# Redesigning a nanobody against a Cryobacterium Hpt domain

The target was an Hpt domain-containing protein from Cryobacterium.

Target sequence: MTREEGAHLEQAALRDLDEQLGGDSVPQQRFVGDFVALWGVRTERLERALDHAHLHDADVVLLSIRSTSRMLGAVRLEAEAALMHRAVLRGDVSVARAHLPRLCSLGTEACRDLKAHFSL

Starting nanobody, numbered sequentially along the chain: QVKLQQSGGGLVQPGGSLRLSCAASESFSYGYSMGWYRQAPGNQRELVATIIDDGSTNYADSVKGRFTISRDNAKNTVYLQMNNLEPGDTAVYYCNLIIATRGDGALDYWGQGTQVTVSS

Co-folded model of the target and the binder:
Amino acid sequence: MTREEGAHLEQAALRDLDEQLGGDSVPQQRFVGDFVALWGVRTERLERALDHAHLHDADVVLLSIRSTSRMLGAVRLEAEAALMHRAVLRGDVSVARAHLPRLCSLGTEACRDLKAHFSL
Amino acid sequence: QVKLQQSGGGLVQPGGSLRLSCAASESFSYGYSMGWYRQAPGNQRELVATIIDDGSTNYADSVKGRFTISRDNAKNTVYLQMNNLEPGDTAVYYCNLIIATRGDGALDYWGQGTQVTVSS
């Protein structure tokens, strides 16, 4: 799938994020900046958790990815993370790991879009 | 902040049933995972059952078909129905709640533990 009308970000979600953060653009930019800065660390942690079948750690990382993706309107990233999360819940490590390349690709695209949108 | 209050447990004969409850002090609609772990003396804490925010559940192989995890959102309470109990189910049972944060990581909460003893 190409970028959804040129982006993976829903404007309604970005507006809702602003409202949730009290309407101050500084907290919004910080939230977005943290997401971008932590993406590499989160994917590395997730990969290690899956490699060692540490499913509690995988659960933690995937909950974080799902929640922050939803708040940012990264709908495709959220959907892929949800598929991985359900596989982790079942203990199906190999299925969960099979989603990792697409998750990483979608997250990298989301980070690029967020950097462009917020001039990071 | 979030407190987990466990109830239930006790002494039961093999083949008996118990229901454990875990009430959270706050409500959650998205971005959480709840579960039950158990720890027998000298052993590491092991997963028993989980339920995540979309209603998906998972069980350890040793309890499949005997234990059922469920959630009552109105009461912010998770239950573990334990049927056909065996002496090997003897352990301290812990409720766990993981809540995704808006930024870095997730918050991990544990209940106080409740003893389940299955003896002939």

However plausible they look, all the structures and binding effects here were computed, not measured.

## The CDR2 and CDR3 contacts

When proline was introduced in place of Asp54 in the binder's CDR2, predicted binding declined. The aspartate had formed a salt bridge with target Arg86, and the variant could not be placed reliably on the target. Proline removes the charge and restricts the backbone, either of which may have mattered. The starting design remained the template, the best design so far, on which each change was made.

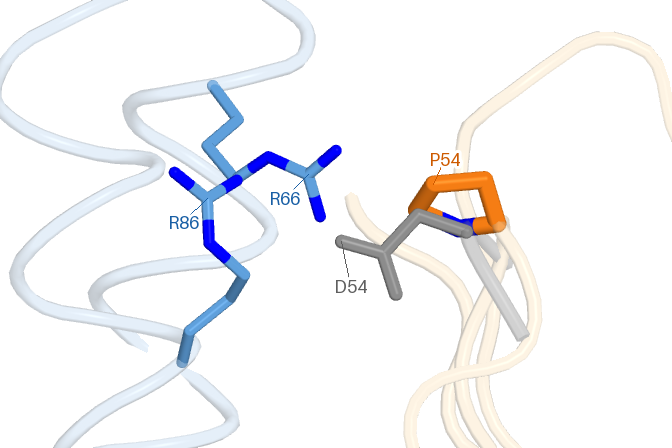
Proline in place of Asp54, laid onto the earlier pose near target Arg66 and Arg86, with the old side chain gray, the new one orange and target residues blue. Here and below, any dashes link polar atoms that lie close in one sampled model; the text follows the consensus of the predictions, so the two can differ.

According to the prediction, valine in place of Ile52 made the binder about as good at holding the target. In CDR2, isoleucine had rested against target His85 and Leu89, while the shorter valine reached only Leu89. That loss apparently cost little, and the template kept isoleucine.

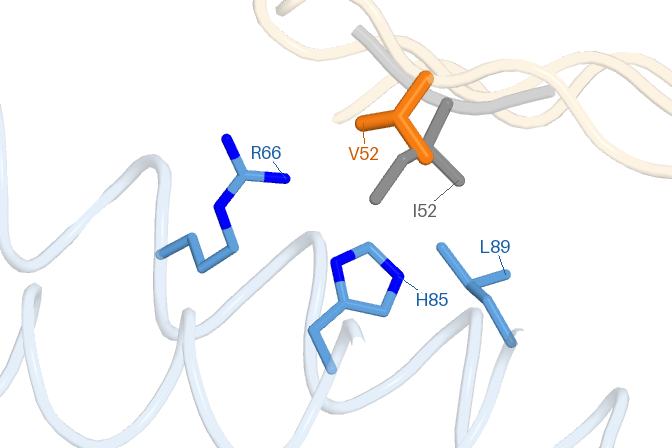
Valine in place of Ile52, near target Arg66, His85 and Leu89.

With isoleucine in place of Gly103 and serine in place of Asp104, both in CDR3, the binder was expected to bind worse. The glycine backbone had hydrogen-bonded to target Arg42, and the aspartate had lain against Leu38. No dependable pose emerged. A branched side chain may have strained the loop, but the two changes could not be judged separately, and neither was kept.

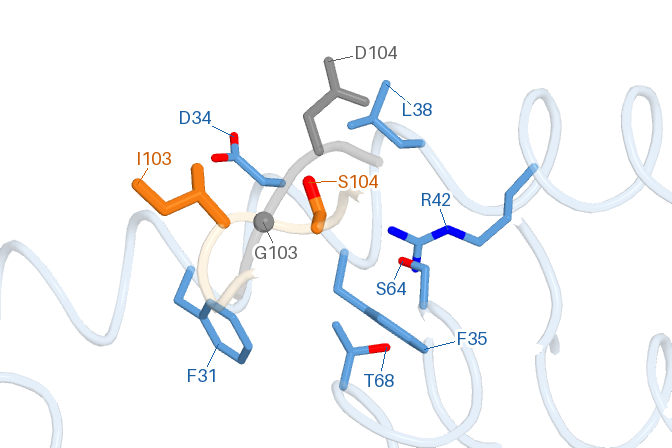
Isoleucine in place of Gly103 and serine in place of Asp104, near target Leu38 and Arg42.

Next to the template, a design with leucine in place of Ile52 and valine in place of Ala100 was predicted to bind better. Leucine kept target His85 but let go of Leu89. In CDR3, alanine had met only target Leu63, whereas valine also reached Ser64 and Ser67, and binder Asp108 settled against target His56. Fuller coverage of the helix is a plausible reason, though neither change was tested alone. Both entered the template.

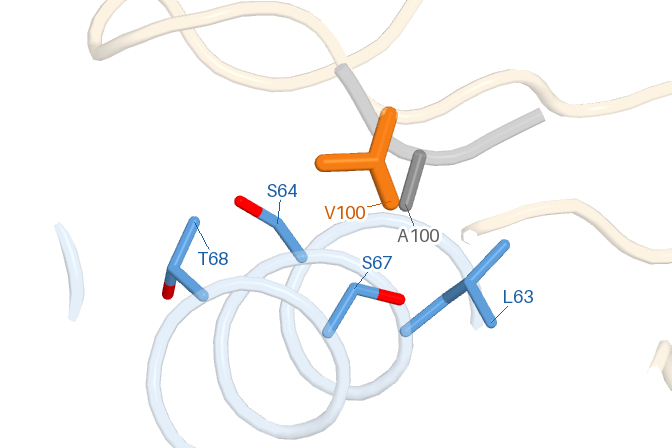
Valine in place of Ala100, near target Leu63, Ser64 and Ser67.

## The patch around target Leu89

Lysine in place of Asn58, in CDR2, left the binder's predicted hold much looser. Asparagine had leaned on target Leu89 and hydrogen-bonded to its backbone. With lysine, the complex had no trustworthy pose. Target Arg86 and Arg90 lie nearby and may have repelled another positive charge.

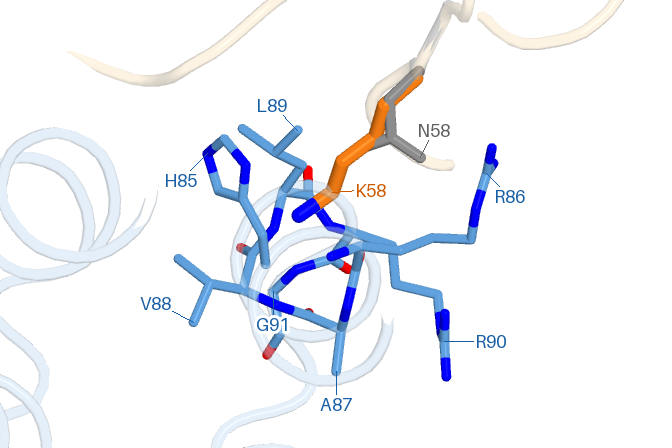
Lysine in place of Asn58, laid onto the earlier pose near target Arg86, Leu89 and Arg90.

Tyrosine in place of Asn58 seemed to help binding in the model. It gave up the hydrogen bond but lay against both Arg86 and Leu89 of the target, while binder Ser33 lost contact with target Leu63. An aromatic ring can cover a leucine and stack along an arginine, which probably outweighed those losses. Tyr58 joined the template.

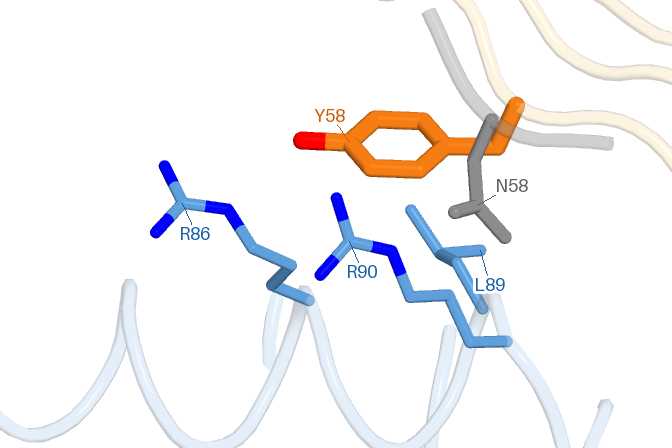
Tyrosine in place of Asn58, near target Arg86, Leu89 and Arg90.

When phenylalanine went in place of Thr50, also in CDR2, predicted binding fell sharply. Both residues touched target Leu89. Binder Tyr30 even gained a contact with target Leu21, and Tyr58 a hydrogen bond to target Arg66. These contacts did not explain the drop, though the ring may have been too bulky for the space.

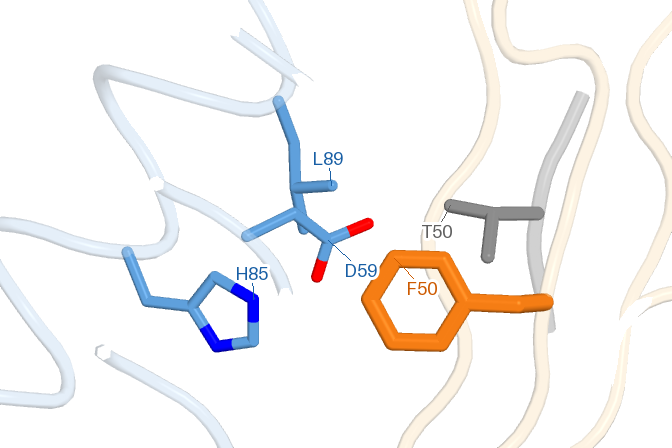
Phenylalanine in place of Thr50, near target Asp59, His85 and Leu89.

The prediction was that lysine in place of Tyr58, together with alanine in place of Val100, made the binder far worse at holding the target. Lysine kept target Leu89 but lost Arg86, and alanine kept Leu63 but lost Ser64 and Ser67. Binder Tyr30 traded target Met71 for Arg66 and Glu78, and Ser33 gained a hydrogen bond to target Asp59. Both changed positions covered less of the target, so either could have contributed. The template stood.

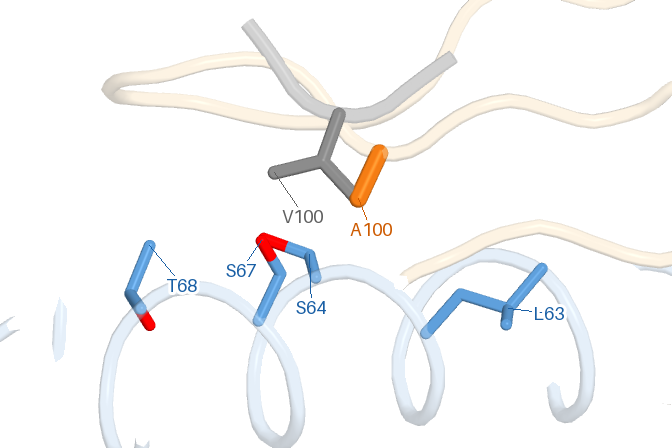
Alanine in place of Val100, near target Leu63, Ser64 and Ser67.

Glycine in place of Tyr58 was also predicted to make the binder bind far worse. With no side chain, the position lost target Arg86 and only grazed Leu89, and binder Tyr30 came off target Met71. This single change supported the idea that the ring's packing mattered.

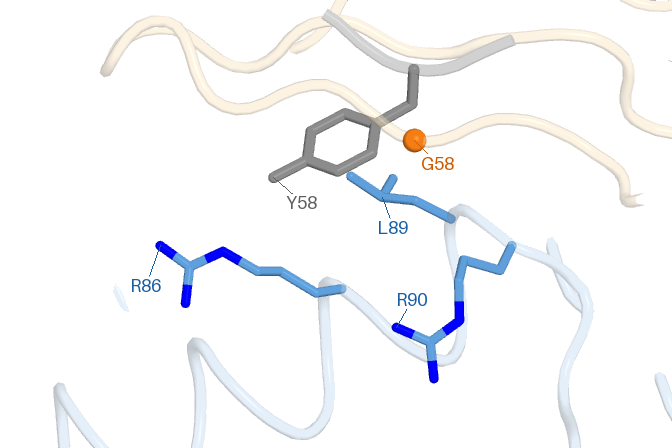
Glycine in place of Tyr58, near target Arg86, Leu89 and Arg90.

## The helix from Leu63 to Met71 and its neighbors

Compared with the template, the design with leucine in place of Asp54 bound far worse in the model. By then the aspartate only brushed target Arg66, yet replacing it left no convincing pose. So light a contact hardly explained the result. Since proline had also scored below its template, the negative charge may have suited the surrounding target arginines, or helped shape the loop.

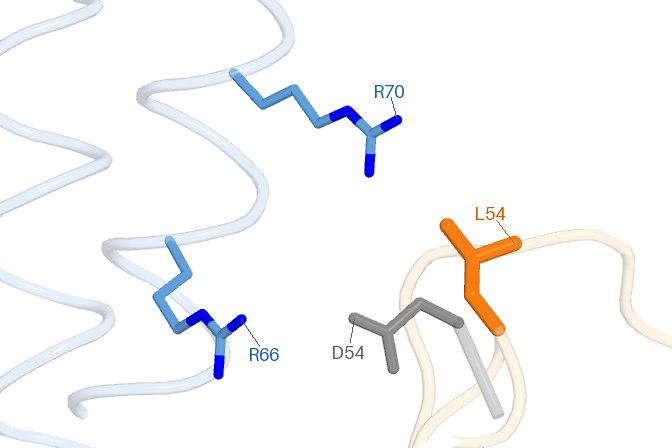
Leucine in place of Asp54, laid onto the earlier pose near target Arg66 and Arg70.

Phenylalanine in place of Tyr32, in CDR1, left the predicted hold about as it was. Either ring just skimmed target Leu63, so the hydroxyl seemed to contribute little. The template kept tyrosine.

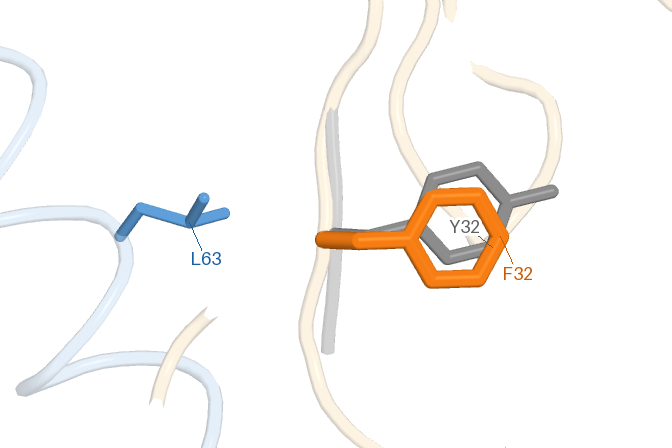
Phenylalanine in place of Tyr32, near target Leu63.

Glycine in place of Ile98 appeared to hurt predicted binding badly. This CDR3 isoleucine had nestled against target His56, Val60 and Leu63, and without it the binder found no reliable position. Glycine probably left a gap over a largely hydrophobic patch, and may also have loosened the loop.

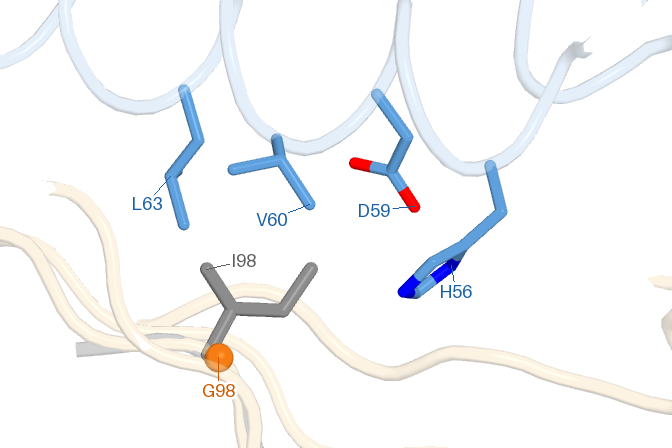
Glycine in place of Ile98, laid onto the earlier pose near target His56, Val60 and Leu63.

With isoleucine introduced in place of Thr50, computed binding declined steeply. Threonine had sat against target Leu89, whereas isoleucine made only glancing contact with it and with Asp59. Both replacements tried here were larger and lacked a hydroxyl, suggesting that the site preferred something small and polar.

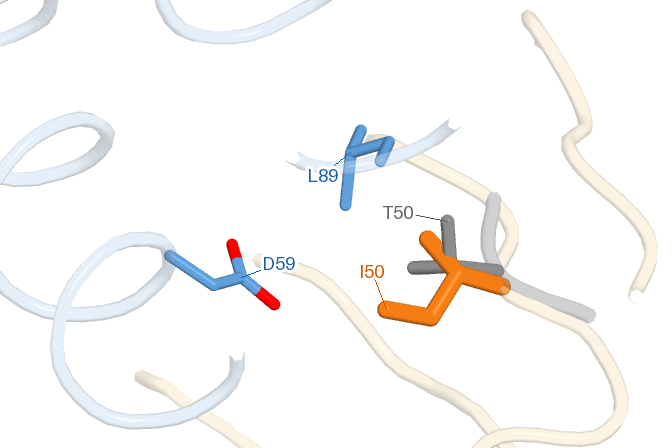
Isoleucine in place of Thr50, near target Asp59 and Leu89.

According to the model, phenylalanine in place of Arg102 made the binder better at holding the target. In the template, this CDR3 arginine had touched target Phe31, and the new ring nestled among Leu21, Phe31 and Met71. That hydrophobic cluster likely suited an aromatic group better than a charged one, which is costly to bury. Phe102 was carried forward.

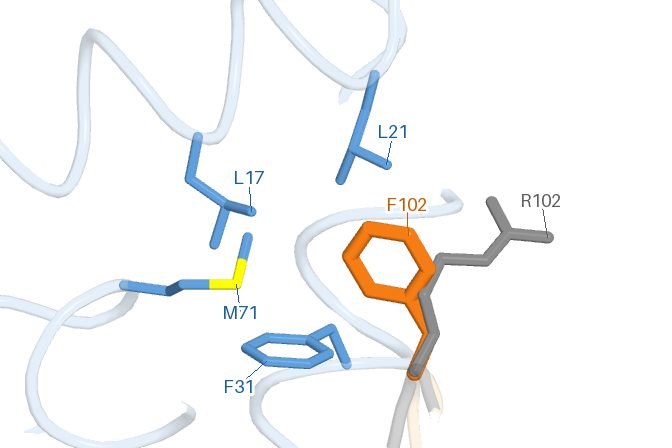
Phenylalanine in place of Arg102, near target Leu21, Phe31 and Met71.

On this updated template, phenylalanine in place of Tyr32 again made no real difference to predicted binding. Both rings stayed at the fringe of target Leu63, and tyrosine was retained.

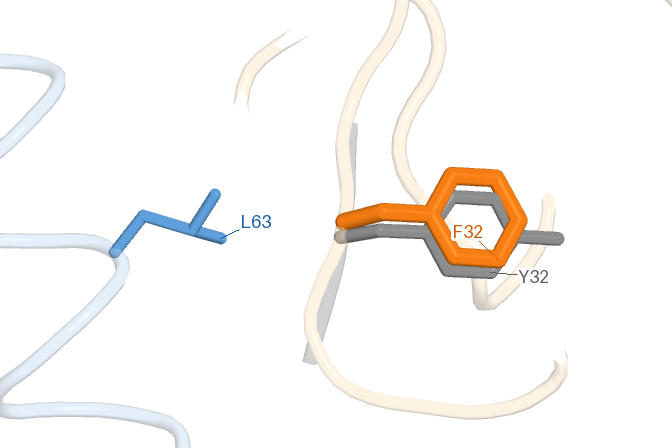
Phenylalanine in place of Tyr32, beside target Leu63.

## Target His56 and the edges of the interface

Against the template, a design with aspartate in place of Tyr58 and serine in place of Asp108 was expected to bind far worse. Asp58 kept target Leu89 and formed salt bridges with Arg66 and Arg86, while binder Asp54 paired with target Arg70. In CDR3, however, Asp108 had pressed against and hydrogen-bonded to target His56, which serine scarcely reached. Binder Ile98 also lost His56, and Leu52 lost target His85. The new salt bridges apparently could not offset these losses, though neither change could be singled out.

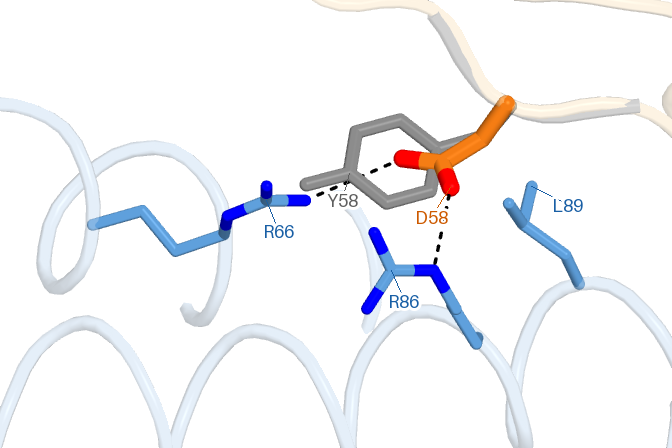
Aspartate in place of Tyr58, with the old binder laid onto the new pose, near target Arg66, Arg86 and Leu89.

Glutamate in place of Asp108 left the computed hold much looser. It kept the same kinds of contact with target His56, and binder Asp104 gained a salt bridge to target Arg45. But binder Ile98 and Trp110 both came away from His56. The extra methylene may have disturbed the close fit around the histidine, so Asp108 stayed.

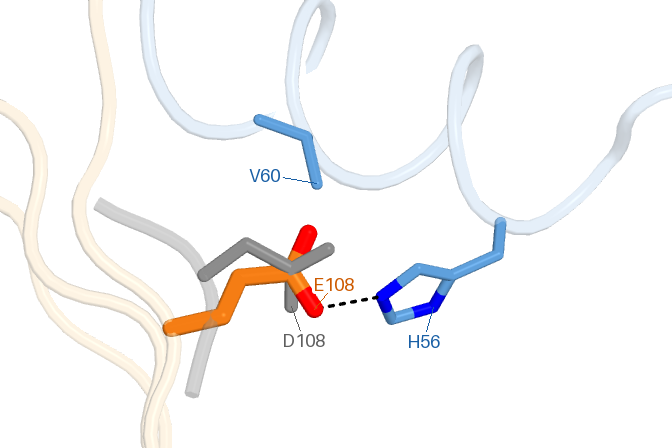
Glutamate in place of Asp108, near target His56 and Val60.

Isoleucine in place of Thr57, combined with serine in place of Gly103, looked roughly neutral for predicted binding. Position 57, in CDR2, had no lasting target contact with either residue. Serine lost the glycine's backbone hydrogen bond to target Arg42, which suggested that this bond was dispensable. Neither change was kept.

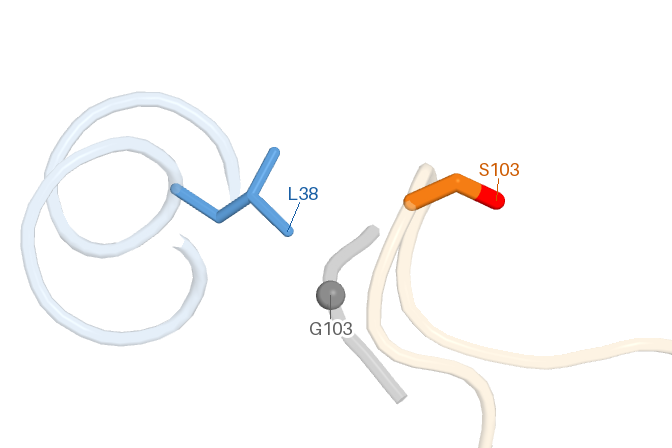
Serine in place of Gly103, with the old binder laid onto the new pose, near target Leu38.

When serine was introduced in place of Asn96, at the base of CDR3, predicted binding held about steady. Both residues only brushed target His56. Binder Tyr37 lost its hydrogen bond to His56 and Asp53 its salt bridge to target Arg70, while Ser33, Leu47 and Leu52 gained contacts with target Asp59, Leu55 and Leu89, respectively. These shifts may have balanced out, and the template was unchanged.

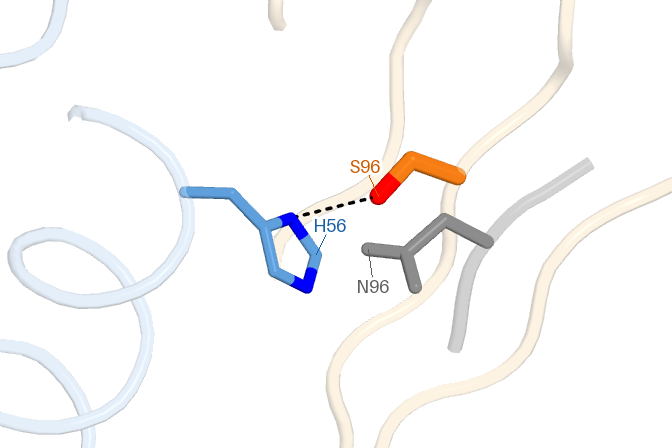
Serine in place of Asn96, near target His56.

## What this target wants from a binder

The best design carried leucine in place of Ile52, tyrosine in place of Asn58, valine in place of Ala100 and phenylalanine in place of Arg102. It had a confidently modelled interface and was predicted to bind far better than the starting nanobody.

Final sequence: QVKLQQSGGGLVQPGGSLRLSCAASESFSYGYSMGWYRQAPGNQRELVATILDDGSTYYADSVKGRFTISRDNAKNTVYLQMNNLEPGDTAVYYCNLIIVTFGDGALDYWGQGTQVTVSS

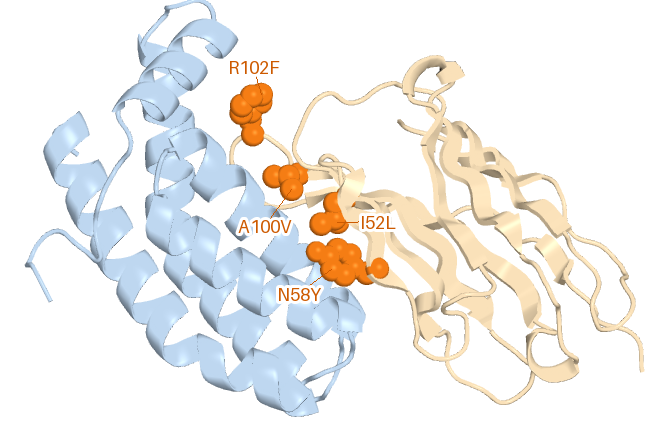
The whole final complex, with the target pale blue, the binder pale orange and side chains that differ from the start as orange spheres.

The predictions favored aromatic side chains at two binder positions: Tyr58 across target Arg86 and Leu89, and Phe102 among target Leu21, Phe31 and Met71. Between them, they favored hydrophobic Ile98 against target His56, Val60 and Leu63. Val100 along the target helix and Leu52 on target His85 were favored as a pair.

The polar positions were particular too. The predictions preferred short, acidic Asp108 at target His56, which binder Tyr37 and Trp110 also contacted. They preferred Asp54 near the target's arginines, where in the final model it paired with Arg66 and binder Asp53 paired with Arg70. Conservative changes at binder positions 32 and 96 made little difference.

The predictions argued against larger hydrophobic residues at binder position 50, proline or leucine at 54, lysine at 58, glycine at 58 or 98, and even the modest extension to glutamate at 108. Overall, they favored well-fitted packing, and extra salt bridges did not rescue designs that had lost it.